A binder for this site has to hold on to a surface that is both acidic and greasy. The target is a bacterial phosphotyrosine protein phosphatase I domain-containing protein, and the site pairs glutamate-rich helices with a loop bearing aromatic side chains. Burying carboxylates is costly unless they find hydrogen-bond partners, while the rings call for close nonpolar packing.

Target sequence: MRFLFVCTGNTCRSPIAERLARRLYPEHEWQSAGVMPLYELQPLSARVITEAGGSAEGFSGQDVHDLDLSQFDHVILIGETARNHSGPLPEGVGQHIWYIFDPYNAIGTDEERLEIYREAREEILSHLEELASELGLEKASAG

Starting antibody Fv: VH: EVKLLESGPGLVAPSESLSITCTISGFSVSRHKMSWIRQPPGKGLEWLGVIGLLGTTTFNSLFKSRLSITRDNSKSQVFLEMDSLQTDDTAMYYCAKLVSEQAIDYWGQGTSVTVSS VL: EIVMTQSPKFMSTSIGDRVNITCKATQNVENYVTWYQQKPGQSPQALIFLASNRATGVPARFTGSGSGTDFTLTINNVKSEDLADYFCLQNYSLTLTFGSGTKLEIK

A model of the two together, with the target as the first chain:
């Protein structure tokens, strides 16, 4: 199946979801986009992807409005801004909505902000596991 | 059926510490943020803090120096500790489950704490 | 810190009336406002999530509206069981803040 994660900037929540979903469910296609993209992956996003065994290499942000959404089986909207600005989904595309605090907005030292990114990653992984169970997706063997 | 049950000391002397245990059933505590809120008699709700999935805490700045929140997922428990209690810390103390946008969807029944000499 | 200013503090009303309770945020919180009802001697219970979405089992006479900084809970056709305190909560930031509350009394 083909999946799209959409958040506001495509620099934090949706790249983390994309890259960890690729590691955990490699038999499917995973992409991400933003409704107001910043195009560059945040360094702390790359850090928490790598810590969890995903790859941050080659990431490039994209605008959801430049995509043909009918090519996806499921679209996951992360946050109200993504939901309100992505427009109606084409008929036959599964819609899911995840509400996760945007760690881009975390305030504090780099270490304090990193902890907020790690919490967002774990929320993403929890939602991803629920989605996978609902859709019958098989996890890669991790031991 | 979600259940949150607070258990605390009832009565605390001034300058002493408070410890409250929240025991949870009906959902996997490891997948949710948990929060503590209090309500002084006849007054409004005061948010105390939240604990995330990895144990990261965020506290109300008015109480931050006196608070500790911890979790034990294997026992389905969350703990509140507060130091240096005074009489105006007298309140009903609630633990609460957060939904994904950090709103509270389930509250415990609360436990009454009286700070009196 | 985001402050939620709730009004009125007290309201006395009659059965069948329409009641409006407002909350005003010191900054834009989008639609991340939740309304709670606390009946006498009970814990609070959620009424409205995301400014306008009724929680499961909440009667349709409860409606929420607003976005940004100004929010309203409306109770249409007030009933005797609506005797309660009502609170808003902003859940936009990691640090949650409640409104001061509105005590609704039935004449």
């Amino acid at each position: 199946m083909r999946f799209l994660f959409v958040c506001t900037g495509n620099t934090c929540r949706s790249p983390i979801a994309e890259r960890l979903a690729r590691r955990l469910y490699p038999e499917h296609e995973w992409q991400s986009a933003g409704v107001m993209p910043l195009y560059e992956l945040q360094p702390l996003s790359a850090r928490v992807i790598t810590e969890a065994g995903g790859s941050a290499e080659g990431f490039s942000g994209q605008d959801v409005h430049d995509l043909d959404l009918s090519q996806f089986d499921h679209v996951i909207l992360i946050g109200e801004t993504a939901r309100n600005h992505s427009g109606p989904l084409p008929e036959g595309v599964g819609q899911h909505i995840w509400y996760i605090f945007d760690p881009y907005n975390a305030i504090g030292t780099d270490e304090e902000r990193l902890e907020i990114y790690r919490e967002a990653r774990e929320e993403i992984l929890s939602h991803l596991e629920e989605l996978a169970s609902e859709l019958g997706l098989e996890k890669a063997s991790a031991g | 059926e979600v259940k949150l049950l607070e258990s605390g000391p009832g009565l605390v002397a001034p300058s002493e510490s408070l410890s409250i245990t929240c025991t949870i059933s009906g959902f996997s505590v490891s997948r949710h943020k948990m929060s503590w809120i209090r309500q002084p008699p006849g007054k409004g709700l005061e948010w105390l803090g939240v604990i995330g999935l990895l144990g990261t805490t965020t506290f109300n700045s008015l109480f931050k120096s006196r608070l500790s929140i911890t979790r034990d997922n294997s026992k389905s428990q969350v703990f509140l500790e507060m130091d240096s209690l005074q009489t105006d810390d007298t309140a009903m103390y609630y633990c609460a489950k957060l939904v994904s946008e950090q709103a509270i969807d389930y509250w415990g029944q609360g436990t009454s704490v009286t700070v009196s000499s | 810190e985001i402050v939620m200013t709730q009004s009125p503090k007290f309201m006395s009303t009659s059965i069948g009336d329409r009641v409006n309770i407002t909350c005003k945020a010191t900054q834009n919180v989008e639609n991340y406002v939740t309304w709670y009802q606390q009946k006498p001697g009970q814990s609070p219970q959620a009424l409205i999530f995301l400014a306008s979405n009724r929680a499961t089992g909440v009667p349709a006479r409860f409606t929420g509206s607003g976005s940004g900084t100004d929010f309203t809970l409306t109770i249409n056709n007030v009933k005797s069981e609506d005797l309660a305190d009502y609170f808003c909560l902003q859940n936009y930031s990691l640090t949650l803040t409640f409104g001061s509350g509105t005590k609704l009394e039935i004449k």

Residues are numbered sequentially along each chain, not by an antibody scheme. All structures and outcomes here come from computation, and none from experiment. The starting design is the first baseline.

## Mutant 1: three positions outside the contact area

The edits are phenylalanine in place of heavy-chain Thr58, arginine in place of light-chain Asn53 and serine in place of light-chain Asn91. None of the old residues touches the target consistently.

The modelled interaction gets stronger, and all three edits enter the baseline. Phe58 packs against target Ile116. Arg53 forms a salt bridge with target Glu80 and a hydrogen bond to Tyr99, though it lies near the target's positive Arg83. Ser91 makes no lasting contact, while heavy-chain Gln102 now meets target Phe101. A broader interface may help, but no single edit can take the credit.

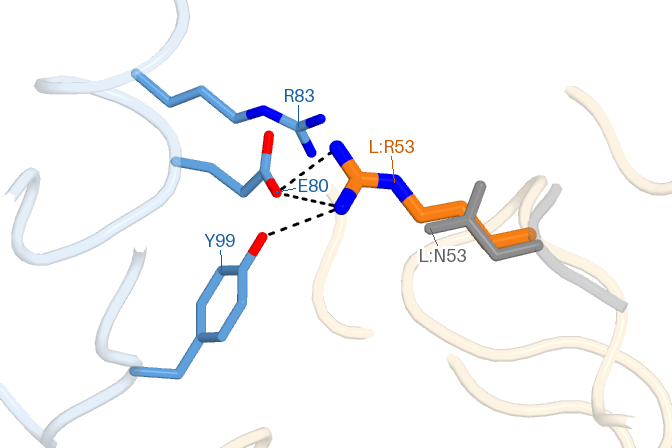
Arginine in place of light-chain Asn53 near target Glu80, Arg83 and Tyr99, with the old side chain gray, the new one orange and target residues blue. Here and below, any dashes link polar atoms that lie close in one sampled model; some don't hold up in repeat predictions, and the text doesn't count them.

## Mutant 2: light-chain 92 and 94

In CDR-L3, glycine goes in place of light-chain Tyr92, which grazes target Phe101 and Asn105. Isoleucine goes in place of Leu94, which packs against target Phe101 and Ile116.

This mutant comes out behind in the prediction and is dropped. Gly92 only brushes Phe101, and Ile94 keeps Ile116 but loses Phe101. Branching nearer the backbone may stop the side chain from spanning both.

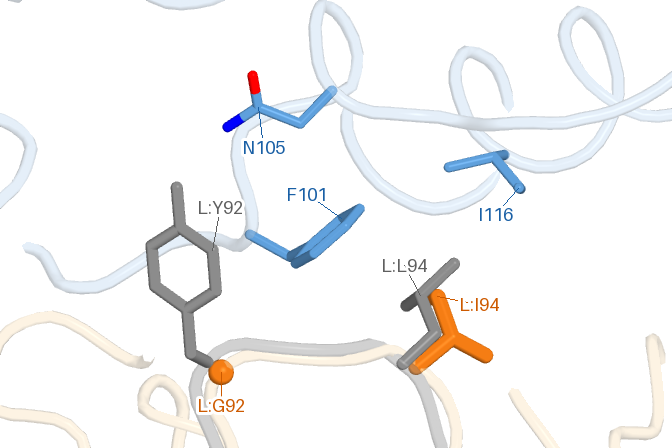
The light-chain Gly92 and Ile94 edits beside target Phe101, Asn105 and Ile116.

## Mutant 3: heavy-chain 102

Tyrosine goes in place of heavy-chain Gln102, a CDR-H3 residue resting on target Phe101.

The modelled interaction gets weaker, so the baseline stands. The new ring packs against target Tyr99 instead, and may be too bulky to sit comfortably here.

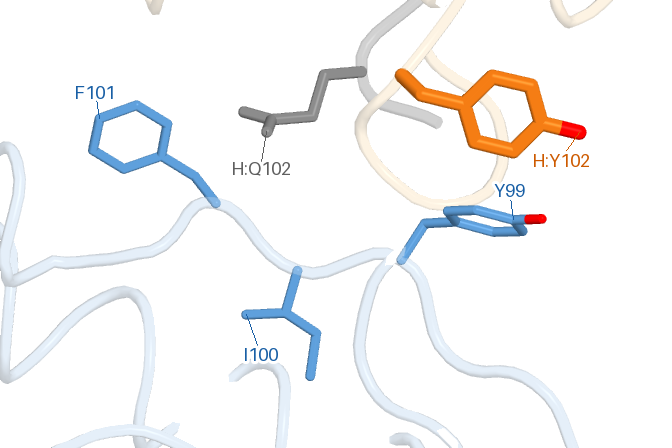
Tyrosine in place of heavy-chain Gln102, with target Tyr99, Ile100 and Phe101.

## Mutant 4: heavy-chain 54 and light-chain 53

Asparagine goes in place of heavy-chain Leu54, which lies across target Arg118, Glu119 and Glu122 and hydrogen-bonds to Glu119 through its backbone. Methionine goes in place of light-chain Arg53, the partner of target Glu80 and Tyr99.

The pair comes out far behind in the prediction and is discarded. No reliable pose emerges. Leucine probably covers the nonpolar stems of those charged side chains better than asparagine can, although the arginine's loss may also count.

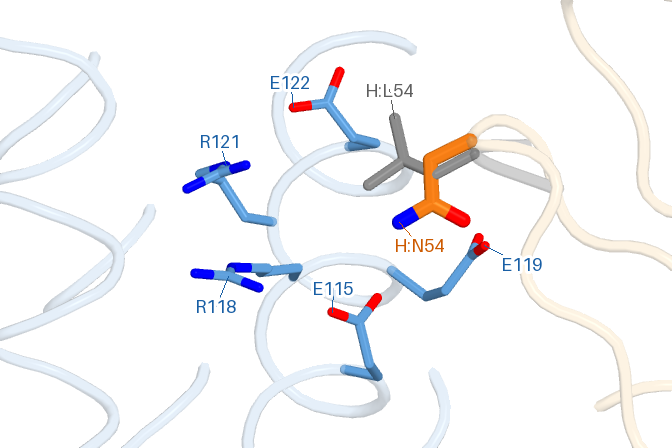
Asparagine in place of heavy-chain Leu54, overlaid on the earlier pose near target Arg118, Glu119 and Glu122.

## Mutant 5: heavy-chain 52 and light-chain 92

This mutant has asparagine in place of heavy-chain Gly52, which skims target Glu119, and arginine in place of light-chain Tyr92, lightly touching target Phe101 and Asn105.

The modelled interaction gets much weaker, and neither edit stays. The placement is too uncertain to read contacts from. One possibility is that a side chain at 52 crowds the CDR-H2 turn around Glu119.

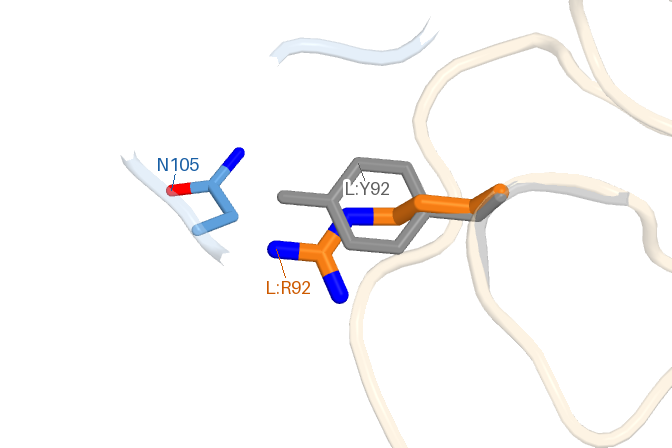
Arginine in place of light-chain Tyr92, superimposed on the earlier pose beside target Asn105.

## Mutant 6: light-chain 92

The only edit is isoleucine in place of light-chain Tyr92, at the fringe of target Phe101 and Asn105.

The prediction puts it behind the baseline, which is kept. Ile92 still grazes Phe101 but not Asn105, a change too faint to explain the result.

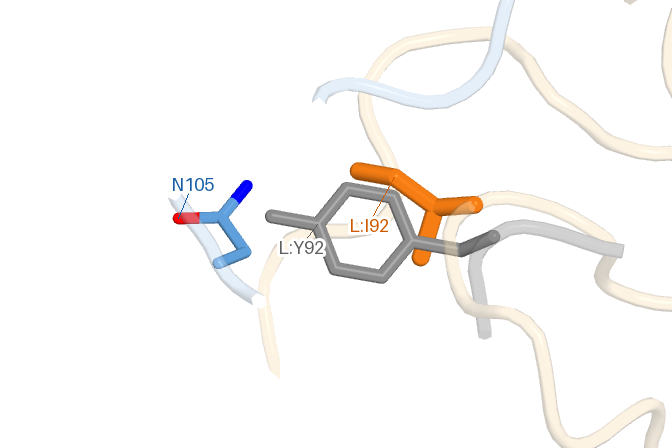
Isoleucine in place of light-chain Tyr92, next to target Asn105.

## Mutant 7: heavy-chain 58 and light-chain 53

Isoleucine goes in place of heavy-chain Phe58, which covers target Ile116. Serine goes in place of light-chain Arg53, which bonds to target Glu80 and Tyr99 near Arg83.

The two designs come out about level in the prediction, and the baseline is retained. Ile58 hardly reaches Ile116, and Ser53 has no stable contact. The lost contacts may be worth little, or relief from Arg83's repulsion may offset them.

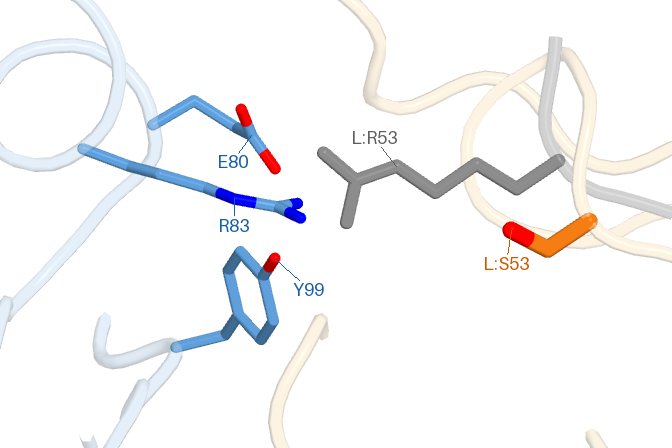
Serine in place of light-chain Arg53, with target Glu80, Arg83 and Tyr99.

## Mutant 8: heavy-chain 54 with CDR-L3

Aspartate goes in place of heavy-chain Leu54, which packs on target Arg118, Glu119 and Glu122. Glycine goes in place of light-chain Tyr92, barely engaged with target Phe101 and Asn105, and phenylalanine in place of light-chain Leu94, which spans Phe101 and Ile116.

The modelled interaction gets far weaker, and the set is abandoned. No dependable complex is found. A carboxylate beside two glutamates is a plausible cause, and both polar replacements for Leu54 fare badly, though neither is tested alone.

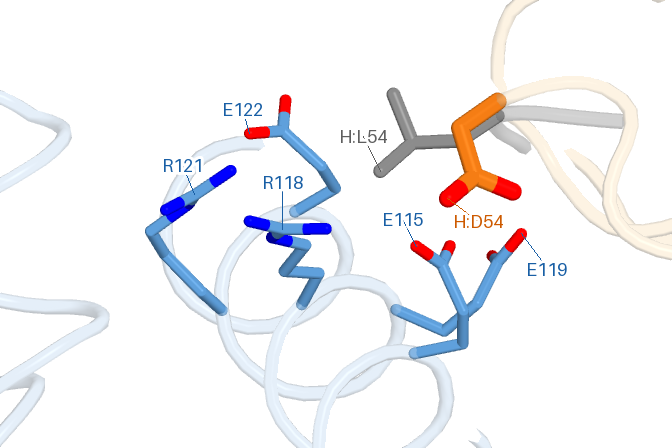
Aspartate in place of heavy-chain Leu54, laid over the earlier pose near target Arg118, Glu119 and Glu122.

## Mutant 9: heavy-chain 52 and 101

Serine goes in place of both heavy-chain Gly52, just touching target Glu119, and heavy-chain Glu101, which leans on target Tyr99.

This combination falls well behind in the prediction and is not kept. Its pose is unresolved. As with asparagine, position 52 may lack room for a side chain, but shortening residue 101 could also matter.

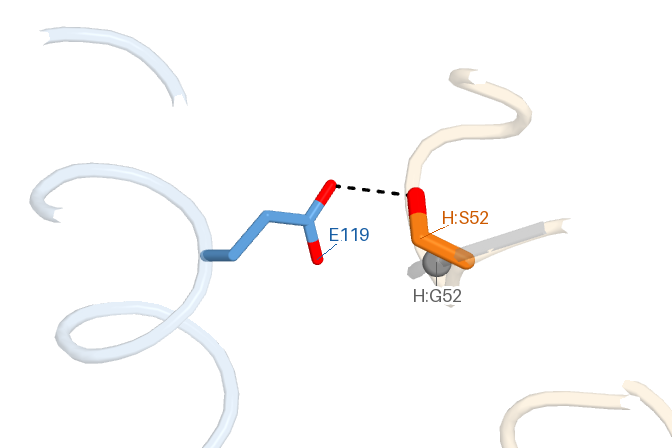
Serine in place of heavy-chain Gly52, beside target Glu119.

## Mutant 10: heavy-chain 101 and light-chain 92

The edits are glutamine in place of heavy-chain Glu101, packed against target Tyr99, and glycine in place of light-chain Tyr92, which brushes target Phe101 and Asn105.

The mutant comes out ahead in the prediction and becomes the baseline. Gln101 packs on target Tyr99 and Phe101 and hydrogen-bonds to the backbone of both, while heavy-chain Gln102 leaves Phe101. Gly92 remains marginal. An amide can donate hydrogen bonds and brings no negative charge to this acidic site, which may explain the gain, though the edits are not separated.

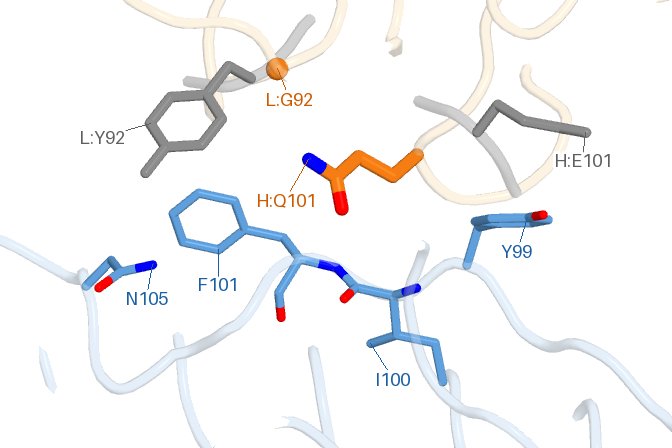
The heavy-chain Gln101 and light-chain Gly92 edits near target Tyr99, Ile100, Phe101 and Asn105.

## Mutant 11: both CDR3 loops

Arginine goes in place of heavy-chain Gln101, bonded to the target's Tyr99–Phe101 backbone, and of heavy-chain Gln102, now on Tyr99. Methionine goes in place of light-chain Leu94, against target Phe101 and Ile116.

The modelled interaction gets much weaker, leaving the baseline unchanged. The antibody adopts a different pose. Arg101 packs on target Phe101 and Ile116, Arg102 meets Ile116 and forms a salt bridge with Glu119, and Met94 lies against Glu112, Glu115 and Ile116. Complementary charge apparently cannot make up for the lost fit.

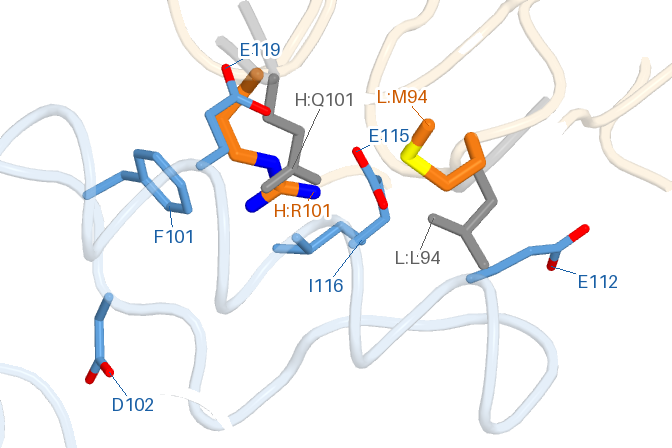
The heavy-chain Arg101 and light-chain Met94 edits near target Phe101, Glu112, Glu115 and Ile116, with the old binder overlaid on the new pose.

## Mutant 12: heavy-chain 102

Valine goes in place of heavy-chain Gln102, which packs against target Tyr99.

Here the modelled interaction gets stronger, and valine joins the baseline. It keeps the Tyr99 contact. Heavy-chain Ser100 gains a hydrogen bond to target Glu123 and light-chain Tyr32 packs on Glu80, although heavy-chain Gln101 loses its backbone bond to Tyr99. Since tyrosine here also reaches Tyr99, valine's advantage may be compactness that lets its neighbours settle.

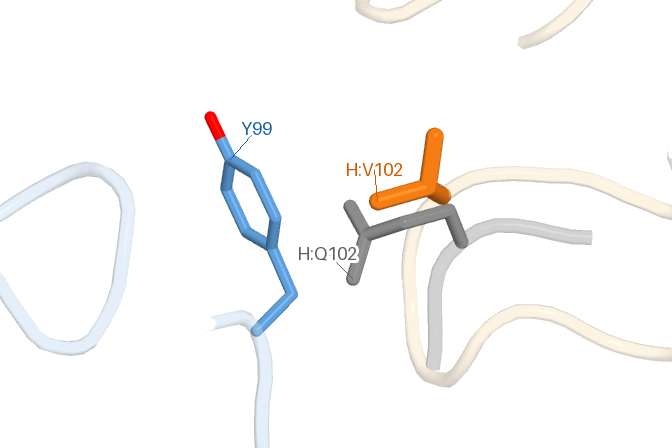
Valine in place of heavy-chain Gln102, with target Tyr99.

## Mutant 13: light-chain 94

Valine goes in place of light-chain Leu94, which contacts both target Phe101 and Ile116.

It comes out behind in the prediction, so leucine stays. Val94 reaches only Phe101. Heavy-chain Ser100 and Gln101 gain hydrogen bonds, but packing on target Ile100 and Glu80 is lost. Like isoleucine, valine seems unable to bridge the two hydrophobic residues.

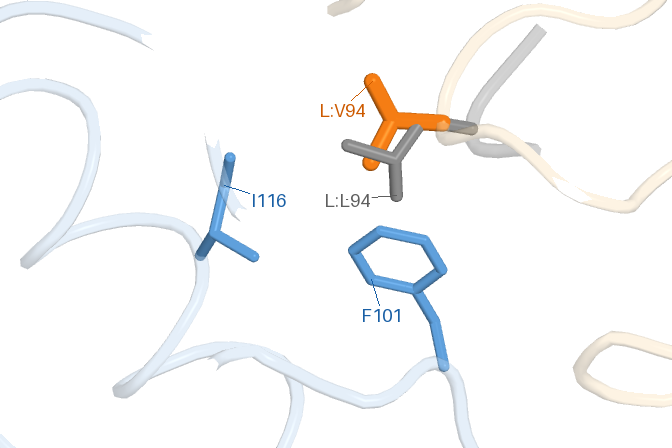
Valine in place of light-chain Leu94, by target Phe101 and Ile116.

## Mutant 14: heavy-chain 101 and light-chain 93

Glutamate goes in place of heavy-chain Gln101, now packing on target Ile100 and Phe101. Threonine goes in place of light-chain Ser93, which scarcely touches Phe101.

The prediction places this mutant far behind, and it is set aside. No trustworthy pose results. Restoring the negative charge may hurt, but earlier baselines tolerate glutamate here, so the threonine or the changed surroundings probably contribute.

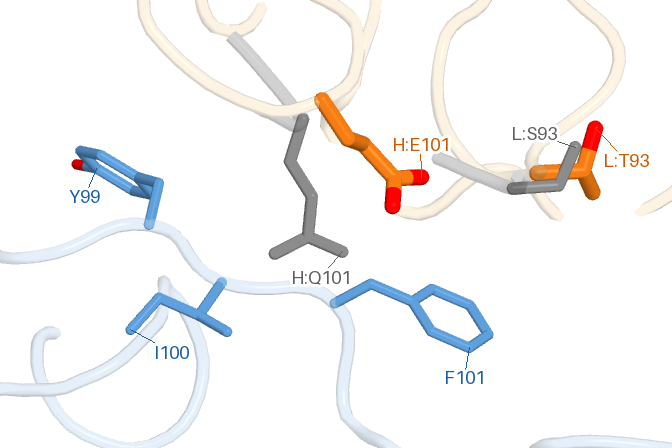
The heavy-chain Glu101 and light-chain Thr93 edits, overlaid on the earlier pose near target Tyr99, Ile100 and Phe101.

## The final design

Mutant 12 is the best overall, far ahead of the start in the prediction and with a confidently modelled interface. It carries heavy-chain Phe58, Gln101 and Val102, and light-chain Arg53, Ser91 and Gly92.

Final sequence: VH: EVKLLESGPGLVAPSESLSITCTISGFSVSRHKMSWIRQPPGKGLEWLGVIGLLGTTFFNSLFKSRLSITRDNSKSQVFLEMDSLQTDDTAMYYCAKLVSQVAIDYWGQGTSVTVSS VL: EIVMTQSPKFMSTSIGDRVNITCKATQNVENYVTWYQQKPGQSPQALIFLASRRATGVPARFTGSGSGTDFTLTINNVKSEDLADYFCLQSGSLTLTFGSGTKLEIK

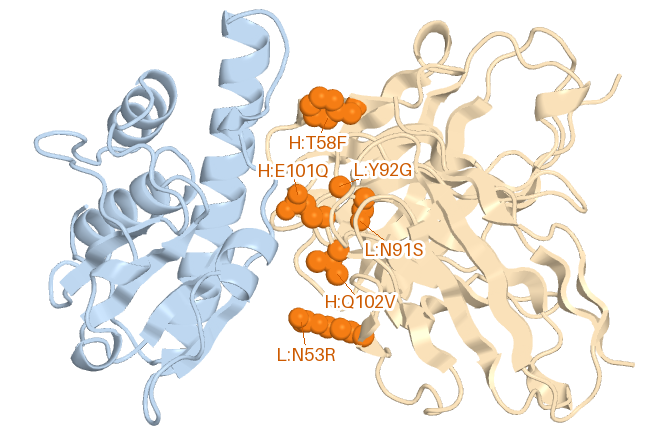
The final complex, with the target pale blue, the binder pale orange and side chains that differ from the start as orange spheres.

## What this target wants

On the acidic helix, the predictions favor keeping heavy-chain Arg31 and Lys33 paired with target Glu129 and Glu123. Heavy-chain residues 53 to 56 surround target Glu119 with hydrogen bonds, and glycine at 52 and leucine at 54 appear worth preserving.

Around the aromatic loop, they favor a neutral amide at heavy-chain 101, a compact nonpolar residue at heavy-chain 102, and leucine at light-chain 94 to span target Phe101 and Ile116. Light-chain Asn31, Tyr32 and Leu50 cover target Glu80 and Tyr99. Heavy-chain Phe58 and light-chain Arg53 look more dispensable, and the arginine's salt bridge is absent from the final model.

The predictions disfavor isoleucine or valine at light-chain 94 and a large ring at heavy-chain 102. From combined edits only, they also warn against side chains at heavy-chain 52, polar residues at heavy-chain 54, and loading CDR-H3 with arginines simply because the target is acidic.